Client: A leucine set among aspartates stands out on one helix of my target, a putative two-component response regulator from the Rhizobium/Agrobacterium group.

The target sequence is: MQPQPQLLVVEDDGLIRLDLVDMVSDLGCFAYEASTADQAVKLLEDKNSITAILTDIDMPGAINGLGLANVAHRRWPHIKVVVISGRYNPAEGILPPGAIFLTKPVSQNSVEKALSDIGLFL

My starting minibinder, 89 residues long, is: MSRRAEREARRRAERSLRELQEIFRQIDAKGEEPLPGESTDPDAIEAKLRRMVERHLIRDGAAADEAVVRRVEGELAEVIARMRREAAQ

Structure prediction before any mutation:
Amino acid sequence: MQPQPQLLVVEDDGLIRLDLVDMVSDLGCFAYEASTADQAVKLLEDKNSITAILTDIDMPGAINGLGLANVAHRRWPHIKVVVISGRYNPAEGILPPGAIFLTKPVSQNSVEKALSDIGLFL
Amino acid sequence: MSRRAEREARRRAERSLRELQEIFRQIDAKGEEPLPGESTDPDAIEAKLRRMVERHLIRDGAAADEAVVRRVEGELAEVIARMRREAAQ
């Protein structure tokens, strides 16, 4: 009866993206995939069920993962965002309220903690 | 299953195949370390790749499309064989 959490994983490297999807799937989540912020926005427009985004900060295109987090907050404020970064550096940009950084290297445990911290698990 | 549902399922399966083919090209391009922070044991790498690809097919609803599954398995086996040959050099 309770819906499975549905995430959007955004990462331009296909193998890294599969690995992230594998991690969140083991945590009981369903994951949509995007390789760019533009693809991610199109999925968010099409899929009303997405409640969280896990995005790498470094992506090709007009906006990066921080840009995506801010677009998502403005257009879909109920969606929570985890931004994966090679360095934990709040000075690199302003996260929207409720979003967090997750520092590389990522693991199953660090992803689980990040998703718990944004409130994905009851 | 209606004709519309069958067409949609086929389209999903074909999209899943194209996505995996792109990922296989990326694996071939990387060379030395296809999974960051993982063991260099080729058996462990192969097992993880096969698990991740299988999960992708299931998640996309493509696992029931026998032709797509066979195509993916064959291409993945070729990628793994190339990866293992390069590791042996």
């Amino acid at each position: 009866m309770q819906p499975q959490p549905q995430l959007l994983v955004v990462e331009d490297d296909g193998l890294i993206r599969l690995d992230l999807v594998d991690m969140v799937s083991d945590l009981g989540c369903f994951a949509y995939e995007a390789s760019t912020a533009d693809q991610a926005v199109k999925l968010l427009e099409d899929k009303n069920s997405i409640t969280a985004i896990l995005t790498d900060i470094d992506m090709p295109g007009a906006i990066n993962g921080l840009g995506l987090a801010n677009v998502a907050h403005r257009r879909w404020p109920h969606i929570k965002v985890v931004v994966i970064s090679g360095r934990y550096n709040p000075a690199e940009g302003i996260l929207p309220p409720g979003a967090i950084f997750l520092t590389k290297p990522v693991s199953q445990n660090s992803v689980e903690k990040a998703l718990s911290d944004i409130g994905l698990f009851l | 299953m209606s004709r519309r549902a069958e067409r949609e399922a086929r389209r999903r399966a074909e999209r899943s195949l194209r996505e995996l083919q792109e990922i296989f090209r990326q694996i071939d391009a990387k060379g030395e370390e296809p999974l960051p922070g993982e063991s260099t044991d080729p058996d462990a790498i192969e097992a993880k790749l096969r698990r991740m690809v299988e999960r992708h097919l299931i998640r996309d609803g493509a696992a029931a499309d026998e032709a797509v599954v066979r195509r993916v398995e064959g291409e993945l086996a070729e990628v793994i064989a190339r990866m293992r040959r390069e590791a042996a050099q």

How do the two meet?

Consultant: That leucine is target L15, which forms a nonpolar patch with G14 and L18, bordered by the acidic D13, D19, D22 and D26. The binder covers it with two helices and the loop between them. Every structure here is computed, and every verdict on binding comes from a prediction about the interface, with nothing measured.

Client: Taking the start as the working design, what does I23Y do in the binder's first helix?

Consultant: Predicted binding is much weaker. Binder I23 rests against target G14 and L18, and with tyrosine the model finds no reliable placement for the binder. Glycine lets a neighboring helix come close, so a large ring probably lacks room.

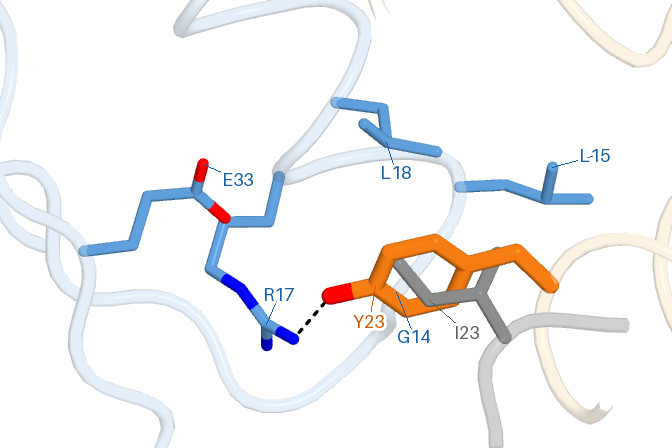
Binder I23Y near target G14, L15 and L18, with the old side chain gray, the new one orange and target residues blue. Each close-up shows one of several predicted models, with close polar atoms joined by dashes; the text goes by what most predictions agree on, which may be fewer bonds.

Client: What about M52R, in the second helix?

Consultant: It is predicted to impair binding severely. Binder M52 lies across target L18, D19 and D22, whereas the mutant has no dependable bound arrangement. Arginine might seem suited to those aspartates, but the position likely needs a nonpolar side chain to cover L18.

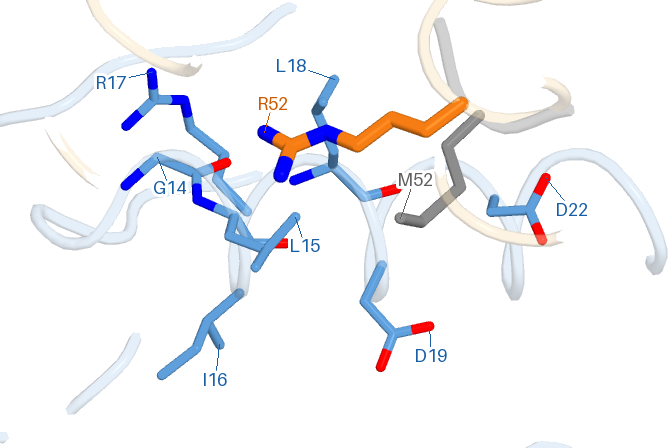
Binder M52R, overlaid on the working design's pose, near target L18, D19 and D22.

Client: And R55Y, a turn further along?

Consultant: The predicted effect is strongly negative. Binder R55 leans on target D22 and forms salt bridges with D22 and D26. The tyrosine mutant cannot be placed with confidence, plausibly because a neutral ring cannot replace that charge pairing.

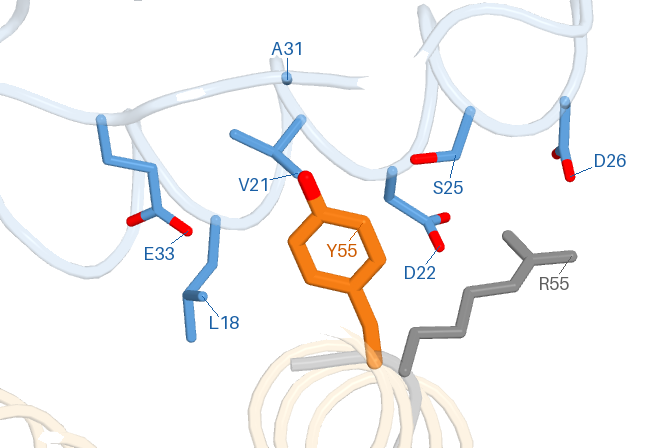
Binder R55Y, overlaid on the working design's pose, near target D22, S25 and D26.

Client: How does L35K fare in the binder's loop?

Consultant: This mutant is less likely to bind, by the model. Binder L35 sits against target L15, and with lysine the docking becomes uncertain. I infer that a charged tip is a poor neighbor for that leucine.

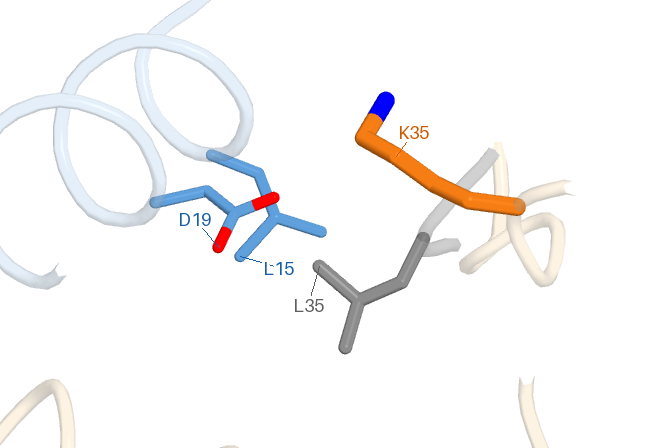
Binder L35K, overlaid on the working design's pose, beside target L15 and D19.

Client: Does L49Y, in the second helix, change anything?

Consultant: Predicted binding is about the same, so L49 stays. The leucine contacts target L15, which tyrosine only grazes. Binder Q26 and R59 gain hydrogen bonds to the target backbone at L15 and A31, while binder K30 loses its salt bridge to target D13. These shifts may offset each other.

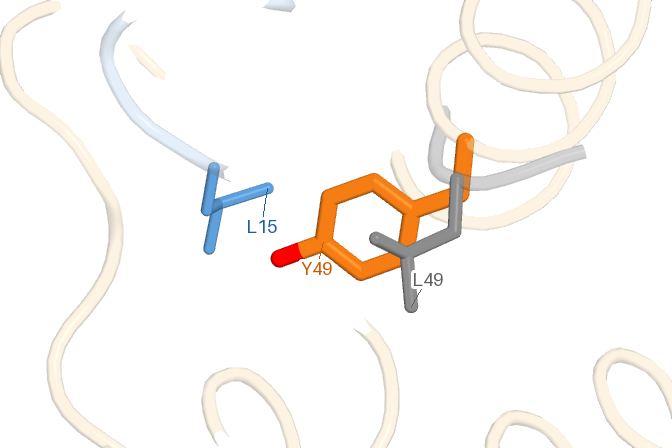
Binder L49Y beside target L15.

Client: Back in the first helix, what about I23Q?

Consultant: The mutant is far less likely to bind, by the model. Isoleucine's fit against target G14 and L18 gives way to an uncertain complex. Glutamine is slimmer than tyrosine, so bulk is probably not the only issue: its amide may find no partner on this nonpolar patch.

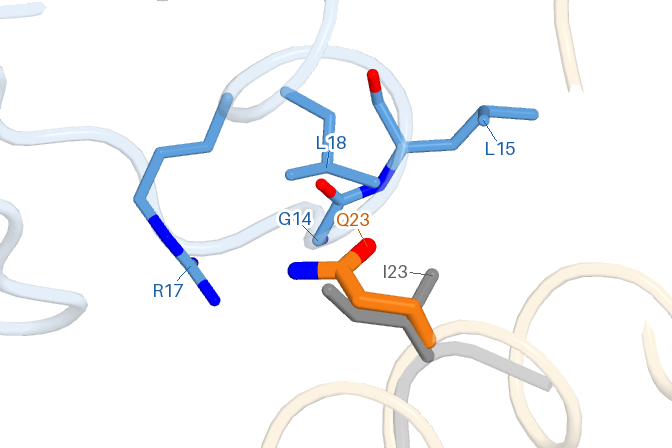
Binder I23Q, overlaid on the working design's pose, near target G14 and L18.

Client: What happens with E38W, in the loop?

Consultant: It is predicted to improve binding, and it joins the working design. Binder E38 holds a negative charge near target D19. Tryptophan instead lies against target L15 and D19 and hydrogen-bonds to D19, while binder K48 gains a salt bridge to target D22. Both relief of repulsion and the new packing may contribute, as an indole offers a broad nonpolar face and a hydrogen-bond donor.

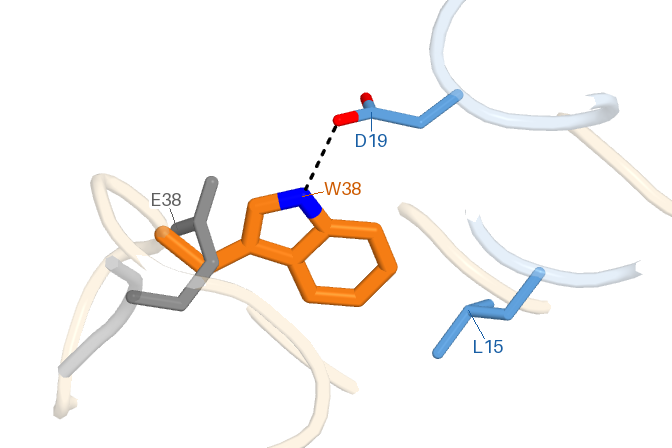
Binder E38W beside target L15 and D19.

Client: With W38 in place, how does I23L do?

Consultant: Predicted binding is weaker. Leucine meets target G14 and L18 just as isoleucine does, so the contacts do not explain the drop. Isoleucine's branch near the backbone may fit this spot more closely.

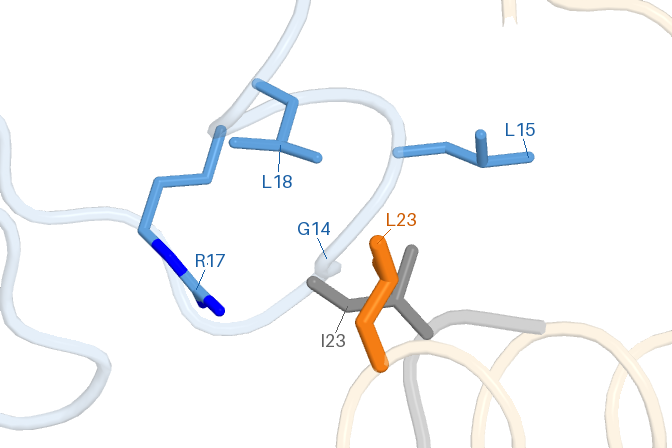
Binder I23L near target G14 and L18.

Client: And R55L in the second helix?

Consultant: The predicted effect is negative. Binder R55 pairs with target D22 and D26 and touches S25, while leucine hardly reaches D22. Binder R59 also loses contact with target E33. Together with the tyrosine mutant, this suggests that position 55 needs a positive charge.

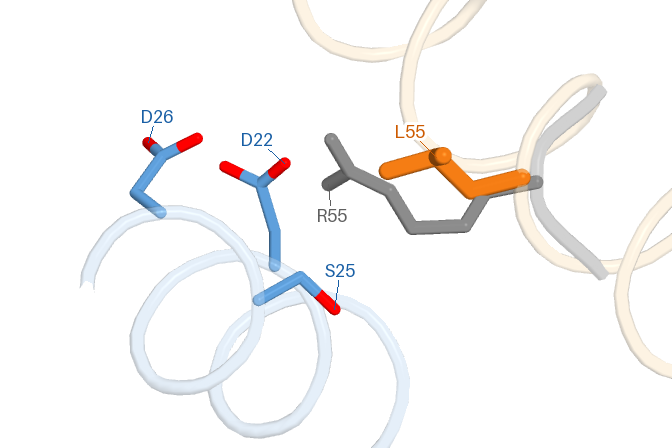
Binder R55L near target D22, S25 and D26.

Client: What does H56K do next door?

Consultant: Predicted binding is much stronger, and the working design now carries E38W/H56K. Binder H56 rests on target L18 and hydrogen-bonds to E33. Lysine keeps the L18 contact and makes a salt bridge with E33, so it likely suits the spot by having both a nonpolar stem and a charged tip. The gain comes even though binder D60 now sits near the like charge of target E33 and binder K48 loses its bridge to target D22.

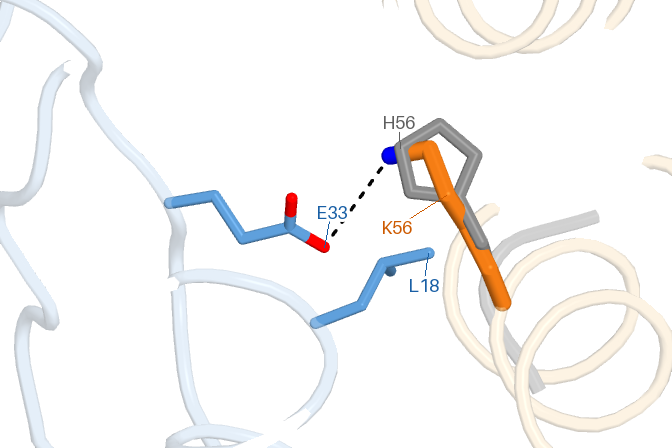
Binder H56K beside target L18 and E33.

Client: How about I23V/L35D/K48Q/R55A, spanning both helices and the loop?

Consultant: Together they are predicted to impair binding greatly. Binder V23 still meets target G14 and L18, but binder D35 only brushes target L15. Binder Q48 makes a hydrogen bond to target D19 in place of a salt bridge, and binder A55 gives up the bridges to target D22 and D26. Making the binder more negative against an acidic surface is a likely cause, though no substitution can be singled out.

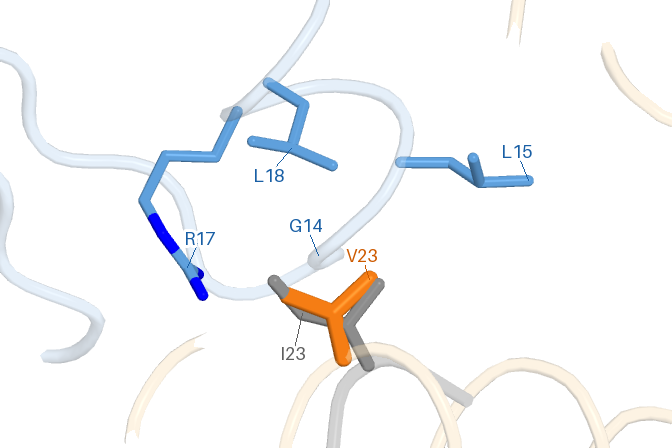
Binder I23V near target G14, L15 and L18.

Client: And I23L/L49A/R51K/R59D, all in the helices?

Consultant: The predicted effect is strongly negative. In the working design, binder I23 covers target G14 and L18, binder L49 skims target L15, and binder R51 pairs with target D22. Binder R59 lies on target V21 and F30 and bridges to E33. The mutant has no trustworthy pose to compare. Aspartate at 59 could repel target E33, but I23L is already unfavorable alone, and the blame cannot be divided.

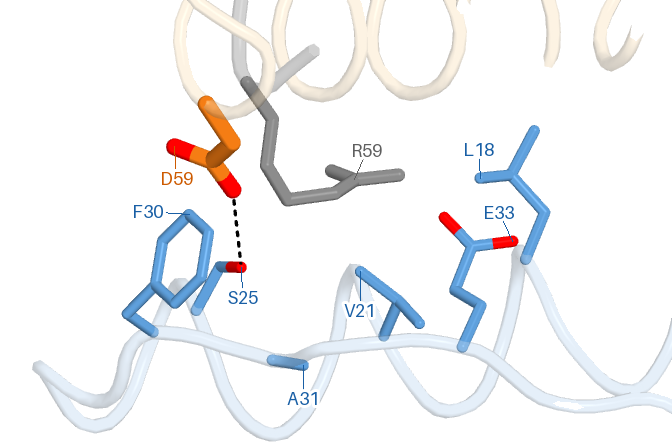
Binder R59D near target V21, F30 and E33.

Client: What does the model make of K56R?

Consultant: It is predicted to impair binding, so lysine stays. Arginine keeps both the packing against target L18 and the salt bridge with E33, and binder D60 is no longer close to that glutamate. Nothing in these contacts accounts for the loss, but equal charge evidently does not make the two interchangeable here.

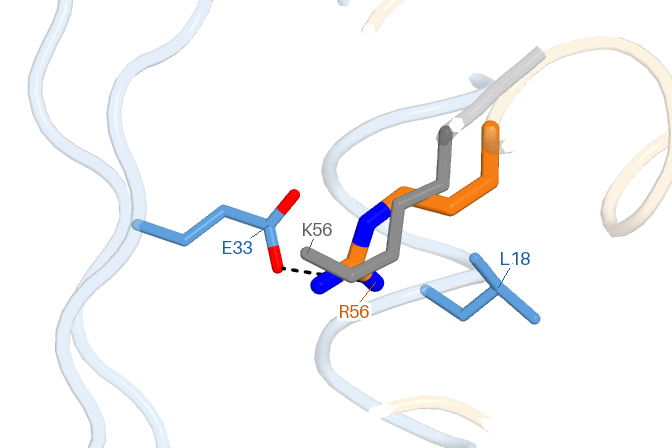
Binder K56R beside target L18 and E33.

Client: What about I23L/K30R/R55V/R59P, across both helices?

Consultant: This mutant is much less likely to bind, by the model, and its position on the target is unresolved. Binder R30 keeps the charge with which K30 pairs with target D13, but V55 and P59 remove the binder's charges facing target D22, D26 and E33. Proline may also distort the second helix, and I23L is present again. Any of these could contribute.

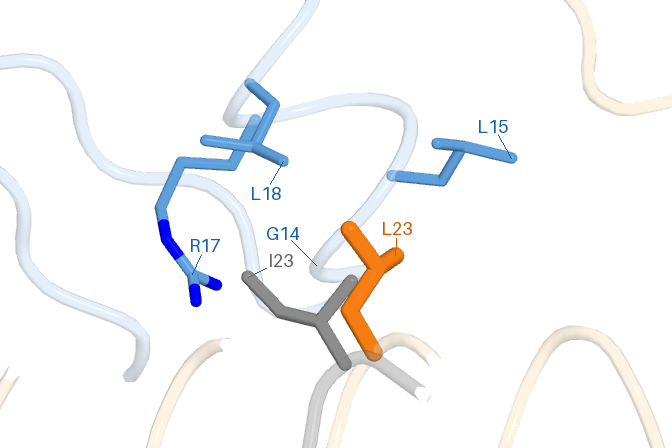
Binder I23L, overlaid on the working design's pose, near target G14 and L18.

Client: How does Q26L/L35Y/R51K/K56S compare?

Consultant: Predicted binding is far weaker. Binder Q26 hydrogen-bonds to the backbone of target G14, whereas leucine only skims D13, G14 and L15. Binder S56 loses the bridge to target E33 and scarcely reaches L18. These losses plausibly outweigh binder Y35 extending from target L15 to I16, and binder K51 pairing with target D26 as well as D22, though the effects are not separated.

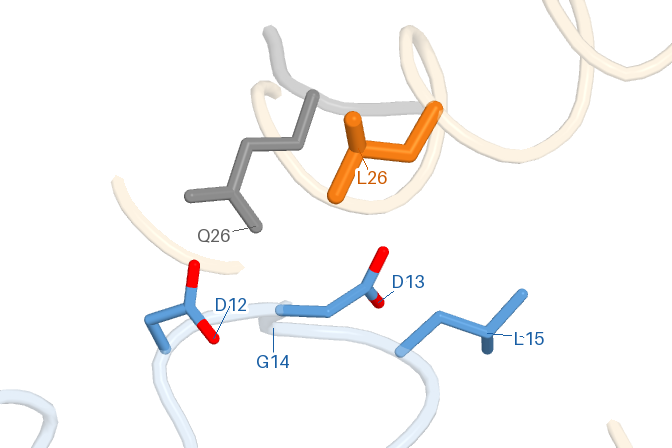
Binder Q26L near target D13, G14 and L15.

Client: And K30R alone, in the first helix?

Consultant: The predicted effect is neutral, and the working design keeps K30. Either side chain forms a salt bridge with target D13. Binder Q26 adds a hydrogen bond to the backbone of target D12, with no evident benefit.

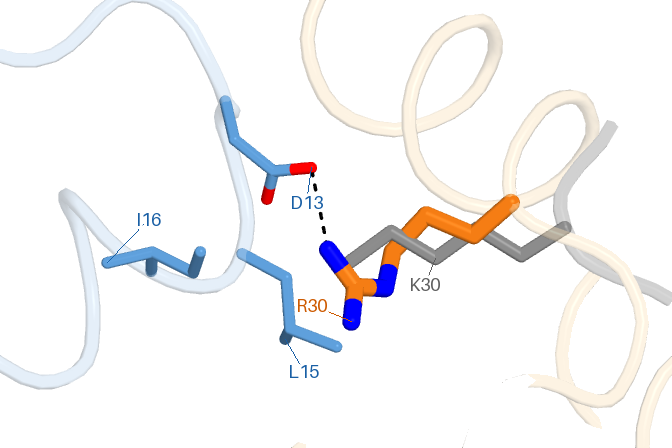
Binder K30R near target D13, L15 and I16.

Client: What comes of M1S/L35V/M52L/R55K?

Consultant: The predicted effect is positive, and all four enter the working design. Binder L52 retains methionine's contacts with target L18, D19 and D22, and binder K55 retains the bridges to target D22 and D26. Binder V35 only grazes target L15 and I16, and position 1 makes no lasting contact before or after.

Elsewhere, binder I23 gains contact with target L15, binder R59 leaves target F30 and E33 to pair with D22, and binder K56 loses its bridge to target E33. No one substitution can take the credit, but preserving the chemistry at 52 and 55 appears compatible with this interface.

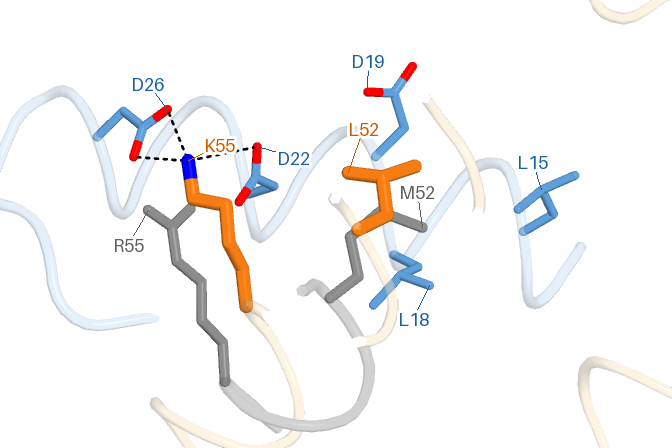
Binder M52L/R55K near target L18, D19, D22 and D26.

Client: From there, what does R59Q do in the second helix?

Consultant: It makes the design less likely to bind, by the model. Binder R59 trades its salt bridge with target D22 for glutamine's hydrogen bond to S25. Binder K56 regains its bridge to target E33, but binder D60 nears that same acid, and binder I23 and W38 lose contact with target L15. Both the lost charge and the looser packing may matter.

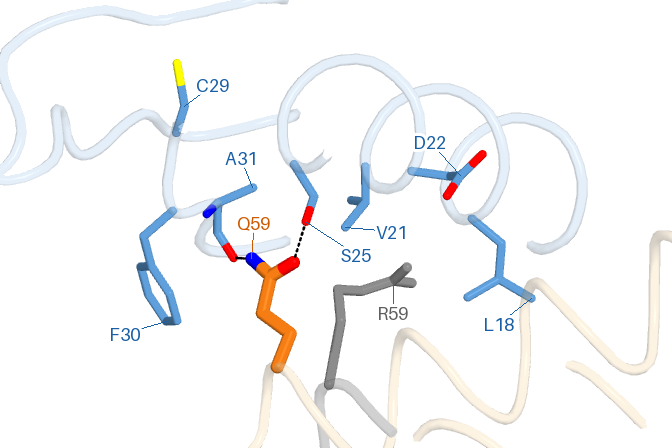
Binder R59Q near target V21, D22 and S25.

Client: Which design ranks highest overall?

Consultant: The one carrying M1S/L35V/E38W/M52L/R55K/H56K. Its modelled interface is confident, and its predicted binding is much stronger than that of the start.

Its sequence is: SSRRAEREARRRAERSLRELQEIFRQIDAKGEEPVPGWSTDPDAIEAKLRRLVEKKLIRDGAAADEAVVRRVEGELAEVIARMRREAAQ

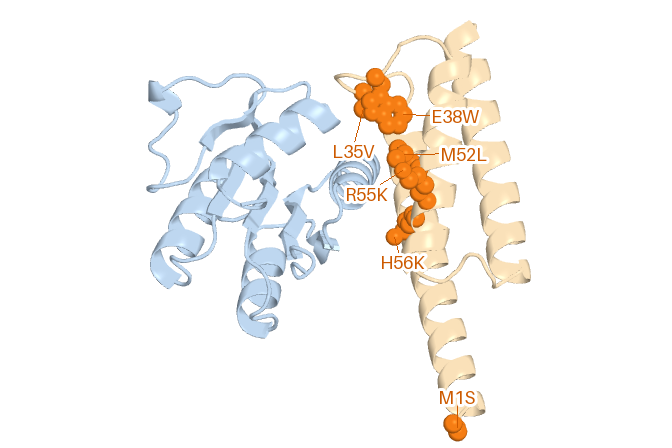
The whole final complex, with the target pale blue, the binder pale orange and side chains that differ from the start as orange spheres.

Client: So what does this target want from a binder?

Consultant: The predictions favor a closely fitted nonpolar center over target G14, L15 and L18. On the binder, that means isoleucine at 23, supported by I27, and leucine or methionine at 52. Tryptophan at 38 spans target L15 and D19, while binder Q26 hydrogen-bonds to the backbone of target G14.

Around that center, they favor positive charges facing the target's acids: lysine or arginine at 30 for D13, lysine at 48 for D19, lysine or arginine at 55 for D22 and D26, and arginine at 59 for D22. At binder position 56, against target L18, lysine is preferred to histidine or arginine, although its bridge to target E33 is absent from the best design.

They disfavor tyrosine, glutamine and even leucine at binder position 23, an acid at 38, and loss of the positive charge at 55 or 59. They also disfavor lysine at 35 and arginine at 52, which suggests that, acidic as this site is, charge should not come at the cost of nonpolar cover for its leucines.